# Minibinder mutations at the surface of SH3 domain-binding glutamic acid-rich-like protein

The target is a metazoan SH3 domain-binding glutamic acid-rich-like protein.

Target sequence: MPIKVYYTSTASSSKLEGNQRKIDMILTAKKIEFEKLDVASSEENKKKMRELMGDDKAVAPQIFNDDQYCGNFEKFEEANESDTLKEFLKLE

Starting binder sequence: DEEEEEEEEEDEEQWRIRREYAELIEDLMDDVEEILPDEPEAREAYMDYLEFLLDELETDEDVDFEEIIKDLKEINEFREEIRLERELEEYAS

Modelled complex:
């Protein structure tokens, strides 16, 4: 599975929780296989996400194709709305 | 008294609107459970999001109705795609 979604199981706001659920819903509806990686329960997941982004303050959710950073929720939603999600996910 | 009456009417209208969206969401939840029995992961994902929206409508003071409308329209389009897929499968079999 090349698509990885880093998320947090301890969301601090309902907006964050809703955004993470939308990612899950949209990928599932479009039958795009993905792996969810919880940064709240695993320091390794959090460090990996931040290392790959080059941003040691980055927070979930963040979307990757394997180790390639695709974008955050706002970019994901823009891609879905313009029907370019496969390009955003680098799945061409 | 007039000022208090206007505030009560605005509160009542906001809660009426929330109830209308809650009823629409509940209808969508029924459809998702009925339409997607063989796709448990998709069903769970949609049910989780719809349940989240219901909770937001009941508890949050600042609800973004424009965002909710957008989300419900997208979910409704997916519902119609699934119904079409099932109709085509029935026809092709």
């Amino acid at each position: 599975m090349p698509i990885k979604v880093y998320y947090t199981s301890t969301a601090s706001s309902s907006k964050l929780e809703g955004n993470q659920r939308k990612i899950d819903m949209i990928l599932t509806a479009k039958k795009i296989e993905f792996e969810k990686l919880d940064v709240a329960s695993s320091e390794e997941n959090k460090k990996k996400m931040r290392e790959l982004m080059g941003d040691d303050k980055a927070v979930a959710p963040q979307i990757f194709n394997d180790d390639q950073y695709c974008g955050n929720f706002e970019k994901f939603e823009e891609a879905n709305e313009s029907d370019t999600l496969k390009e955003f996910l680098k799945l061409e | 008294d007039e000022e208090e009456e206007e505030e009560e009417e605005e509160d009542e209208e906001q809660w009426r609107i929330r109830r209308e969206y809650a009823e629409l969401i509940e209808d969508l939840m029924d459809d998702v459970e009925e339409i997607l029995p063989d796709e448990p992961e998709a069903r769970e994902a949609y049910m989780d999001y719809l349940e989240f929206l219901l909770d937001e409508l009941e508890t949050d003071e600042d609800v973004d109705f424009e965002e909710i409308i957008k989300d419900l329209k997208e979910i409704n389009e997916f519902r119609e795609e699934i119904r079409l897929e099932r109709e085509l499968e029935e026809y092709a079999s």

All structures and binding outcomes here come from computation, not from measurement.

## Helix 2 and the surrounding polar contacts

The first candidate carries Glu41→Asn and Tyr46→Asn in binder helix 2, where Glu41 grazes target Thr28 and Tyr46 rests against target Met25 and Ala29. Predicted affinity decreases, and the binder cannot be placed reliably. A small polar amide is probably a poor substitute for a ring over these nonpolar residues, though either mutation could contribute. The starting binder remains the working design.

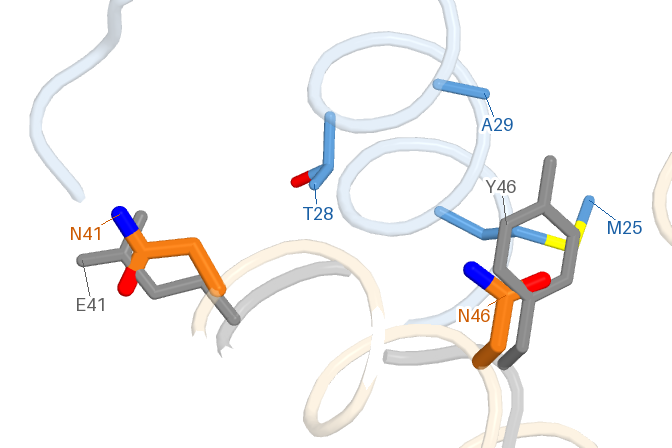
Tyr46→Asn and Glu41→Asn near target Met25, Thr28 and Ala29, with old side chains gray, new ones orange and target residues blue. In every panel, a dashed line is a polar contact in that particular model; the text follows the consensus of the predictions, so the two can differ.

Asp60→Leu and Glu74→Arg replace a loop residue that hydrogen-bonds to target Ser14 and a helix 3 residue that hydrogen-bonds to target Asn80. Predicted affinity is essentially unchanged, so neither is kept. Leu60 lies against Ser14, while Arg74 contacts Asn80, hydrogen-bonds to its backbone and forms a salt bridge with target Asp83. The new contacts may simply offset the old.

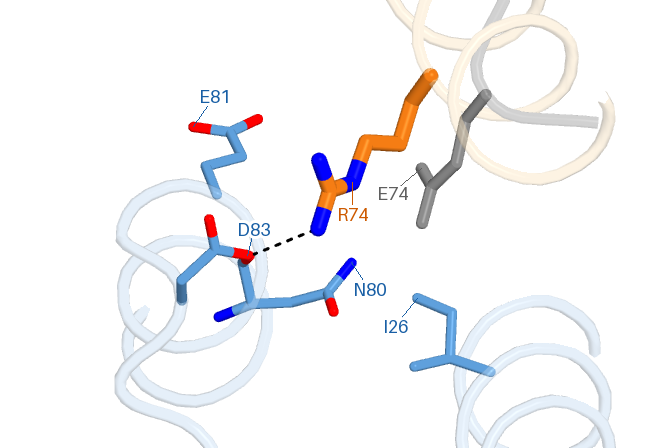
Glu74→Arg with target Ile26, Asn80, Glu81 and Asp83.

The next candidate combines Asp48→Glu, at a residue just reaching target Arg21, with Phe52→Leu, at a ring covering target Ser14, Glu17, Gly18 and Arg21. It is discarded because predicted affinity decreases, and its binding position is uncertain. Glycine leaves an open patch on a helix, which leucine may cover less well than a flat ring.

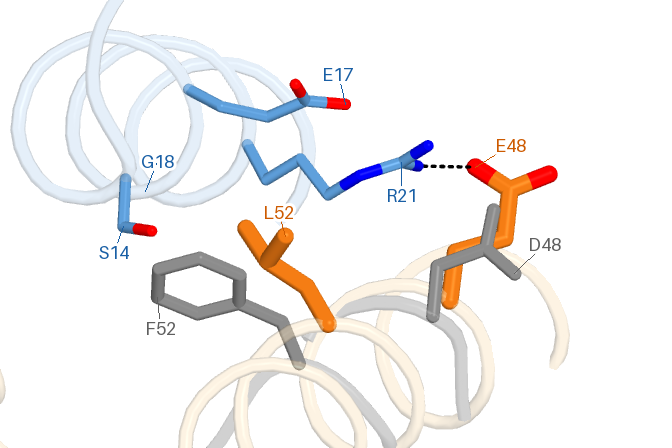
Phe52→Leu and Asp48→Glu with target Ser14, Glu17, Gly18 and Arg21.

Ala45→Val enlarges a side chain touching target Met25 and Thr28, and Glu74→Asp shortens the hydrogen-bond partner of target Asn80. The pair leaves predicted affinity about level and is not adopted. Val45 meets target Asp24 and Met25, Asp74 makes no lasting contact, and binder Asp60 releases target Ser14. The lost hydrogen bonds appear dispensable.

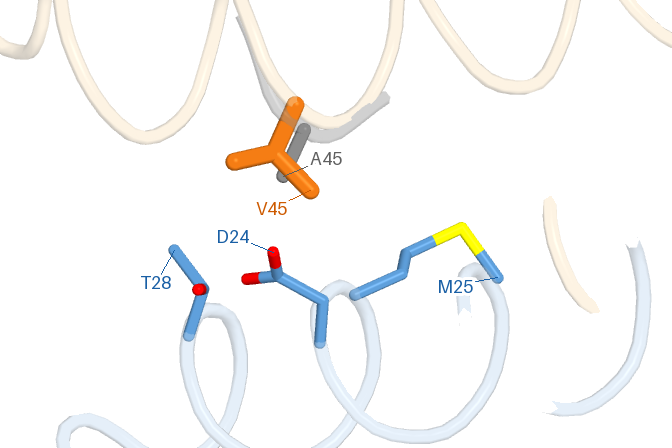
Ala45→Val with target Asp24, Met25 and Thr28.

## The patch around target Ser14 and Arg21

Asp48→Asn and Phe52→Trp again alter the residue bordering target Arg21 and the ring spanning target Ser14, Glu17, Gly18 and Arg21. Predicted affinity increases, and this candidate becomes the working design. Trp52 covers the same residues and adds hydrogen bonding to Ser14, including its backbone, while Asn48 makes a backbone hydrogen bond with Arg21. Binder Ala45 gains contact with target Asp24, and binder Asp60 lets go of Ser14. The indole plausibly suits this patch by pairing a broad face with an NH donor, but its effect cannot be separated from that of Asn48.

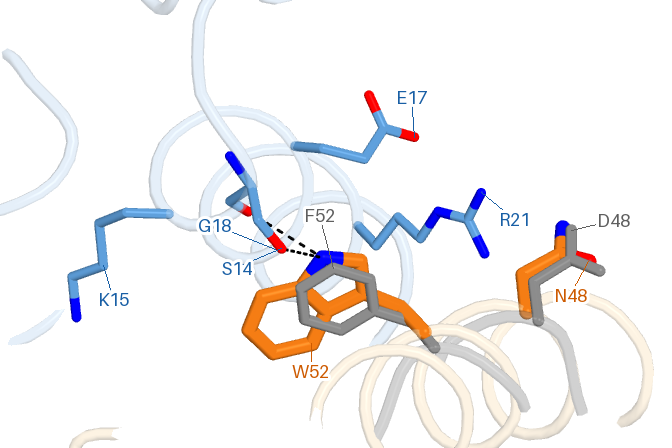
Phe52→Trp and Asp48→Asn with target Ser14, Glu17, Gly18 and Arg21.

Trp52→Asp removes that indole from the Ser14 patch, and Asp71→Tyr replaces a helix 3 acid paired with target Lys22. A large decrease in predicted affinity follows, with no dependable model of the complex. Aspartate offers little surface and brings a negative charge near target Glu17, while tyrosine cannot form a salt bridge. Both changes may hurt, and neither is retained.

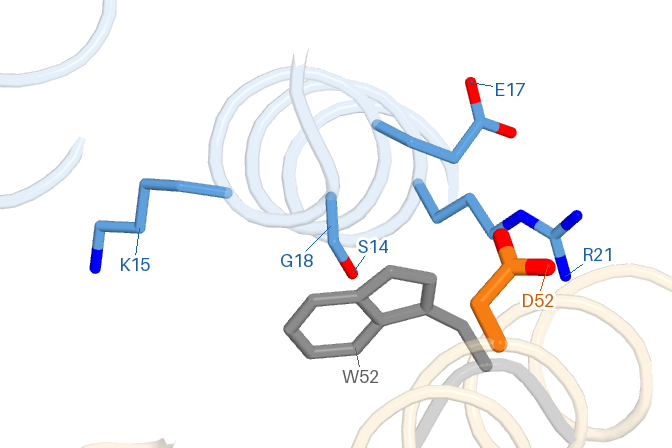
Trp52→Asp, overlaid on the earlier design's pose, with target Ser14, Glu17, Gly18 and Arg21.

## Target Met25 and the flanking contacts

In the next candidate, Tyr46→Leu changes the ring against target Met25 and Ala29, and Lys70→Ile changes a lysine that forms salt bridges with target Glu77 and Glu81. Predicted affinity decreases, so the working design stands. Leu46 retains only Met25, and Ile70 merely brushes target Glu81. Reduced nonpolar coverage, lost charge pairing or both could be responsible.

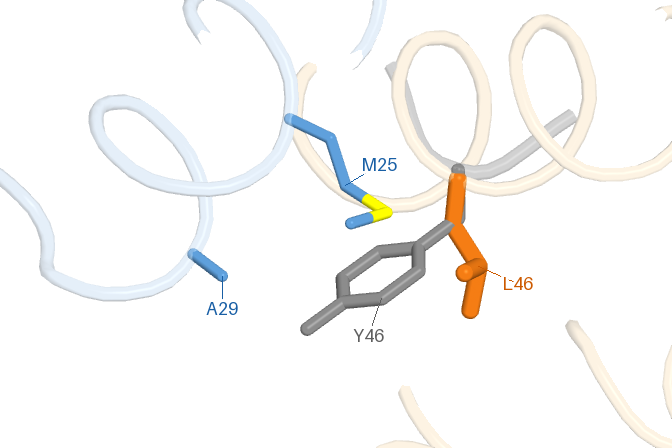
Tyr46→Leu with target Met25 and Ala29.

Glu56→Gln neutralizes a residue hydrogen-bonded to target Ser14, while Ile75→Ala trims one that now only skims target Met25. There is no appreciable change in predicted affinity, and the mutations are dropped. Gln56 preserves the hydrogen bond, suggesting that it needs no charge. Ala75 has no persistent contact, but the isoleucine probably contributed little.

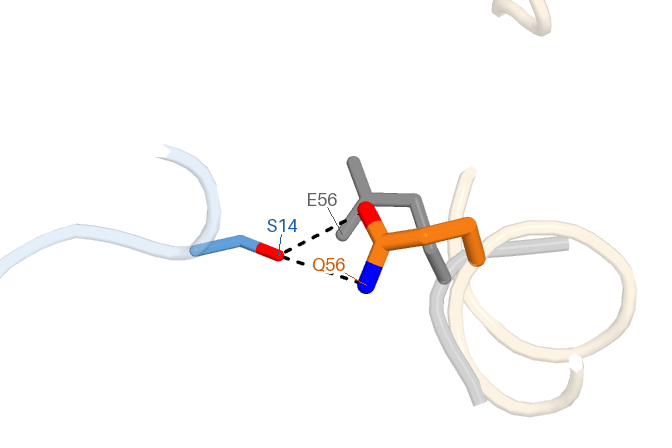
Glu56→Gln with target Ser14.

Ala42→Gly removes a methyl group at the edge of target Thr28, and Tyr49→Phe removes the hydroxyl from a ring lying against target Arg21, Lys22 and Met25. Predicted affinity holds steady, and the working design is unchanged. Both new residues keep these contacts, although binder Glu39 loses its salt bridge to target Lys31. The ring at position 49 seems to matter more than its hydroxyl.

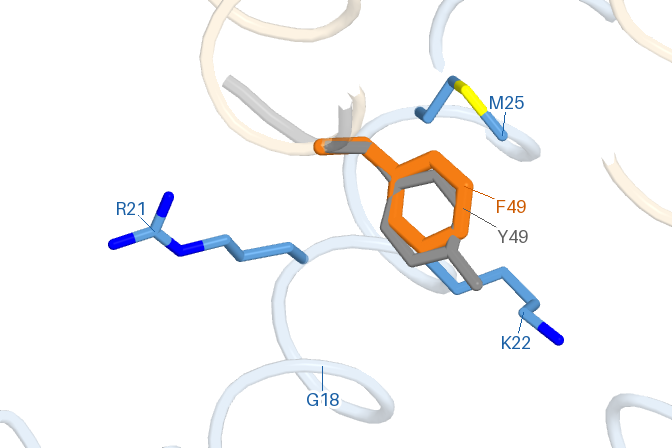
Tyr49→Phe with target Gly18, Arg21, Lys22 and Met25.

Two helix 3 mutations follow. Glu67→Asp shortens an acid that pairs with target Lys15 and sits near the like-charged target Glu77, and Ile75→Tyr enlarges the residue at the fringe of target Met25. For this candidate predicted affinity decreases, and it is set aside. Asp67 scarcely reaches Lys15, and Tyr75 finds no stable partner on the target. The shorter acid may weaken charge pairing, or the tyrosine may fit poorly within the binder.

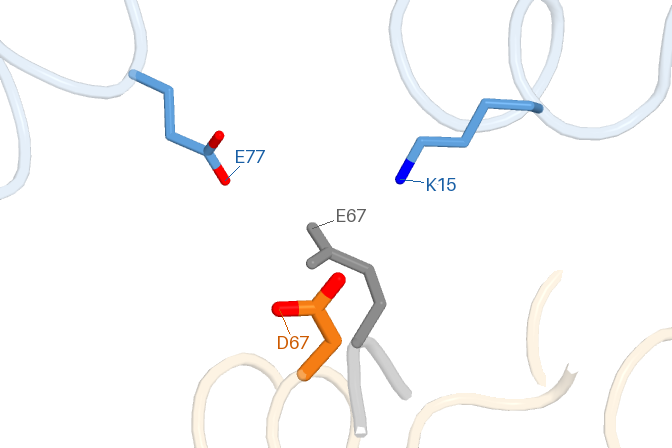
Glu67→Asp with target Lys15 and Glu77.

Tyr49→Phe recurs at the ring against target Arg21, Lys22 and Met25, this time with Glu74→Arg, whose glutamate has no consistent contact in the working design. Predicted affinity stays much the same, so neither carries forward. Phe49 again keeps the ring's contacts, and Arg74 pairs with target Glu81. An exposed salt bridge may add little because water competes for both charges.

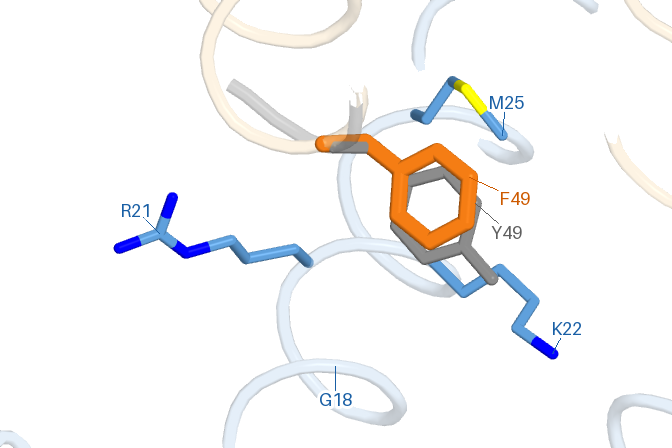
Tyr49→Phe beside target Arg21, Lys22 and Met25.

Tyr46→Phe takes the hydroxyl off the ring touching target Met25 and Ala29, and Leu84→Arg changes a helix 3 residue with no regular target contact. Predicted affinity increases greatly, and both mutations enter the working design. Phe46 keeps its contacts and adds target Thr28, while Arg84 stays off the target. Along helix 3, binder Asp71 meets target Met25, Glu74 pairs with target Lys30, and Phe78 reaches target Lys31. The salt bridges from binder Glu39 to Lys31 and Glu67 to target Lys15 disappear. A fully nonpolar ring may seat better here, consistent with the asparagine and leucine candidates, but Arg84 could also act indirectly through helix 3.

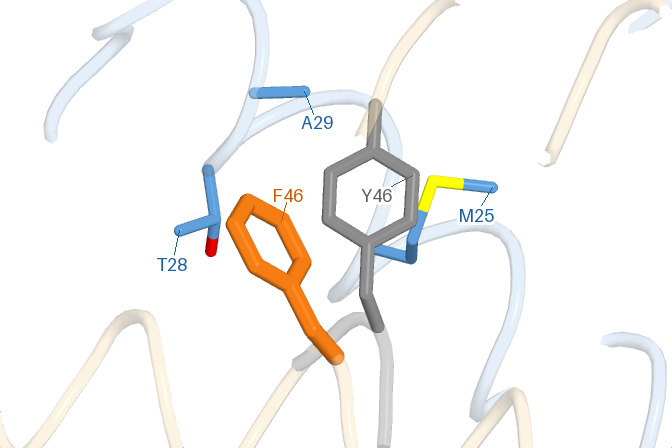
Tyr46→Phe with target Met25, Thr28 and Ala29.

Tyr49→Glu puts an acid in place of the ring against target Arg21, Lys22 and Met25, and Glu74→Trp replaces the partner of target Lys30. The result is a steep decrease in predicted affinity, with no trustworthy binding arrangement, and the candidate is rejected. Despite the positive charges nearby, position 49 probably needs a ring to cover the methionine and the hydrocarbon stems of the basic residues. The bulk of Trp74 may also interfere.

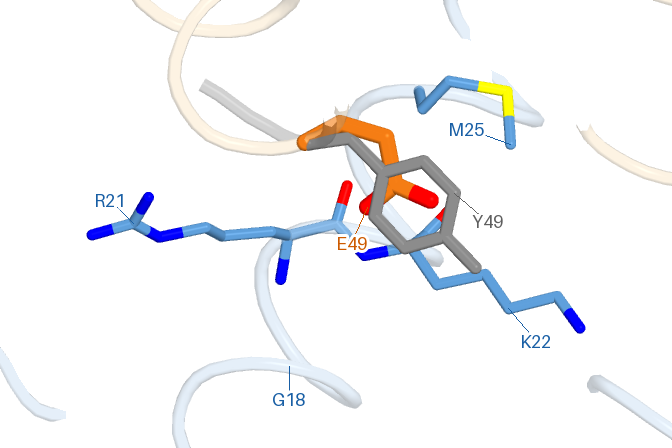
Tyr49→Glu, overlaid on the earlier design's pose, with target Arg21, Lys22 and Met25.

Tyr49→Asp and Trp52→Gln replace both the ring beside target Arg21, Lys22 and Met25 and the indole over target Ser14, Gly18 and Arg21. Predicted affinity decreases sharply, and modelling yields no credible placement. Glutamine can donate a hydrogen bond, but neither new residue supplies a broad nonpolar face, which likely explains the loss. The working design keeps both rings.

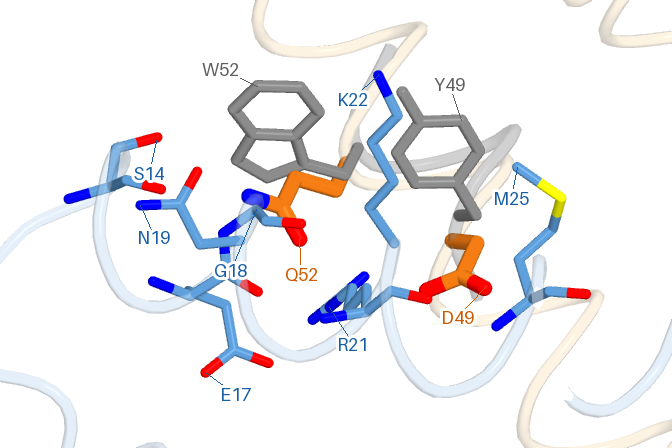
Tyr49→Asp and Trp52→Gln, overlaid on the earlier design's pose, with target Ser14, Gly18, Arg21, Lys22 and Met25.

## The target's lysines and Thr28

Asp71→Glu lengthens an acid that pairs with target Lys22 and touches target Met25, while Glu90→Arg reverses a charge with no sustained target contact. Here predicted affinity increases, making this the working design. The binder shifts on the target. Glu71 keeps the Lys22 salt bridge despite approaching target Glu77, and Arg90 remains out of contact.

Binder Glu74 now pairs with Lys22 as well, while binder Glu67 leaves both Lys22 and Glu77. Binder Ala42 settles against target Thr28 and Tyr49 against target Gly18, although Phe46 loses target Ala29. The longer acid may allow this repositioning, but Arg90 also reduces the binder's considerable negative charge, and the two effects are not separated.

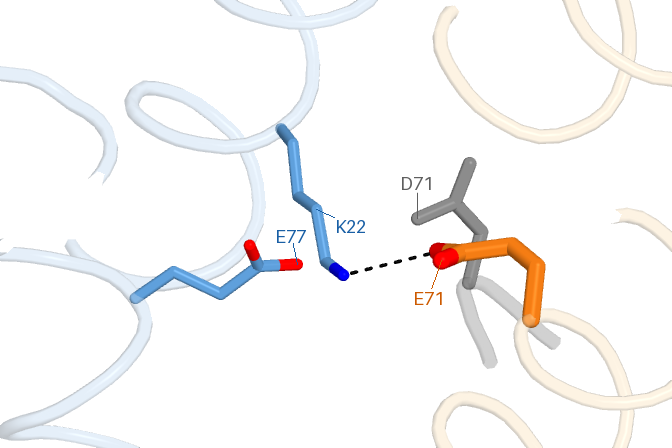
Asp71→Glu with target Lys22 and Glu77, the earlier binder overlaid on the candidate's pose.

Glu9→Gly alters a helix 1 residue with no stable target contact, and Ala42→Ile enlarges the methyl group seated against target Thr28. Predicted affinity decreases substantially, so both are dropped. Gly9 stays off the target, and Ile42 still touches Thr28. Binder Phe46 regains target Ala29, but Phe78 leaves target Met25 and Glu85 loses a salt bridge to target Lys30. Isoleucine may push the helices out of position, and glycine may destabilize helix 1.

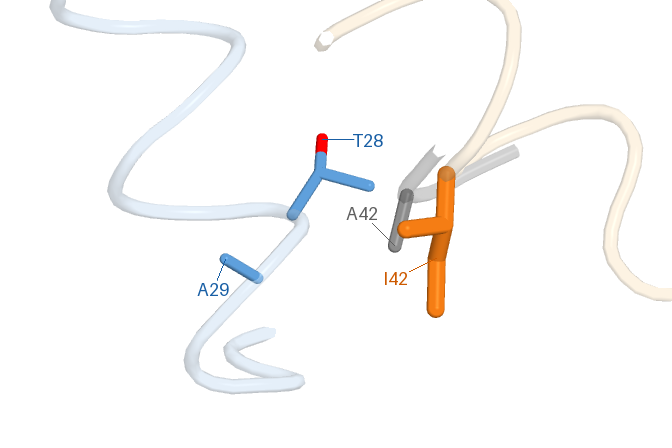
Ala42→Ile with target Thr28 and Ala29.

Glu41→Lys and Glu89→Arg reverse two charges, the first in slight contact with target Thr28 and the second in a salt bridge with target Lys31. The candidate shows a large decrease in predicted affinity and is not kept. Lys41 remains marginal, whereas Arg89 places a positive charge beside Lys31. Binder Glu39 picks up that lysine, but Glu85 loses target Lys30 and Ala42 loses Thr28. Repulsion at Lys31 is a likely cause, though Lys41 may contribute.

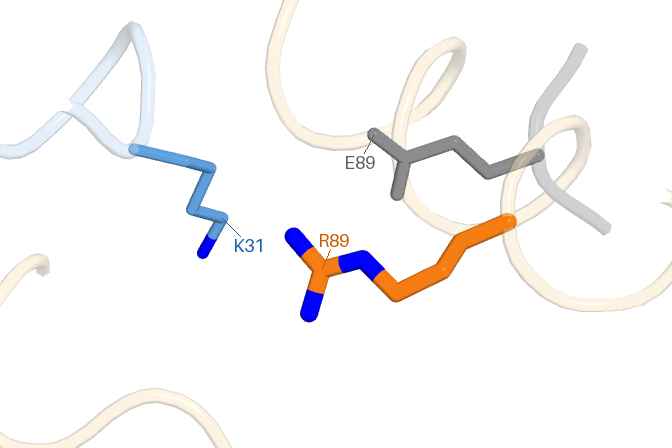
Glu89→Arg with target Lys31.

Glu6→Leu, at another helix 1 position lacking regular target contact, accompanies Ala42→Ile at the alanine against target Thr28. Once more predicted affinity decreases steeply, and the working design stands. Leu6 makes no lasting contact, while Ile42 touches target Thr28 and Ala29. Binder Glu85 again loses target Lys30, and Arg86 loses its hydrogen bond to the Ala29 backbone. Similar results with different accompanying mutations point to crowding by Ile42, although it is never tested alone.

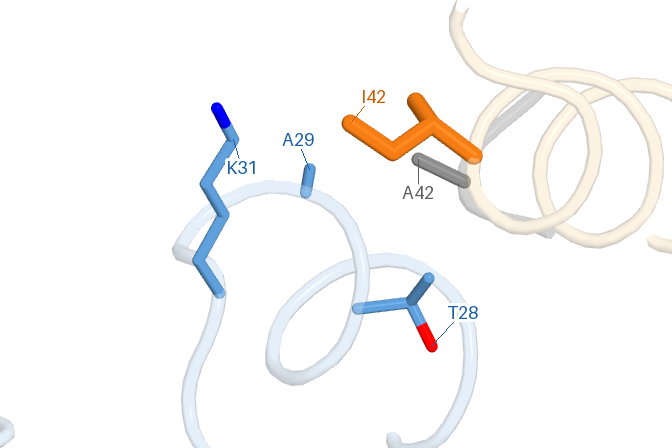
Ala42→Ile with target Thr28, Ala29 and Lys31.

## The resulting design and the target's preferences

The best design carries Tyr46→Phe, Asp48→Asn, Phe52→Trp, Asp71→Glu, Leu84→Arg and Glu90→Arg. Its predicted affinity is far higher than that of the starting binder, and its interface is modelled with confidence.

Final binder sequence: DEEEEEEEEEDEEQWRIRREYAELIEDLMDDVEEILPDEPEAREAFMNYLEWLLDELETDEDVDFEEIIKELKEINEFREEIRRERELERYAS

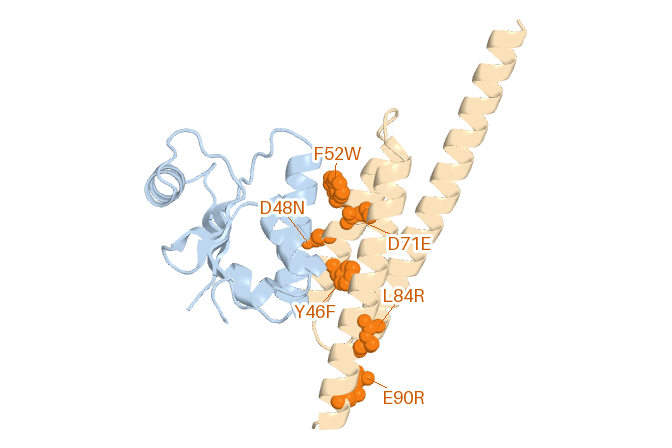
The whole final complex, with the target pale blue, the binder pale orange and side chains that differ from the start as orange spheres.

The predictions favor a row of aromatic side chains on binder helix 2. Position 46 suits phenylalanine against target Met25, and position 49 accepts tyrosine or phenylalanine against target Arg21, Lys22 and Met25. Position 52 suits tryptophan, which covers target Gly18 and Arg21 and hydrogen-bonds to Ser14. Binder Asn48 and Glu56 add hydrogen bonds alongside, and a small residue at position 42 appears to fit best against target Thr28.

On helix 3, the favored design sets Phe78 against target Met25, Ile26, Ala29 and Lys30, with Ile82 beside it, although neither position is varied. Acids face the target's lysines: binder Glu71 and Glu74 pair with Lys22, binder Glu81 and Glu85 with Lys30, and binder Glu89 with Lys31. Position 74 tolerates arginine or aspartate in earlier designs, so not every such pair need be essential.

With the caution that every mutation is tested in a pair, the predictions argue against leucine or small polar residues at positions 46 and 52, acids at 49, a bulky branched side chain at 42, and a positive charge at 89 facing target Lys31.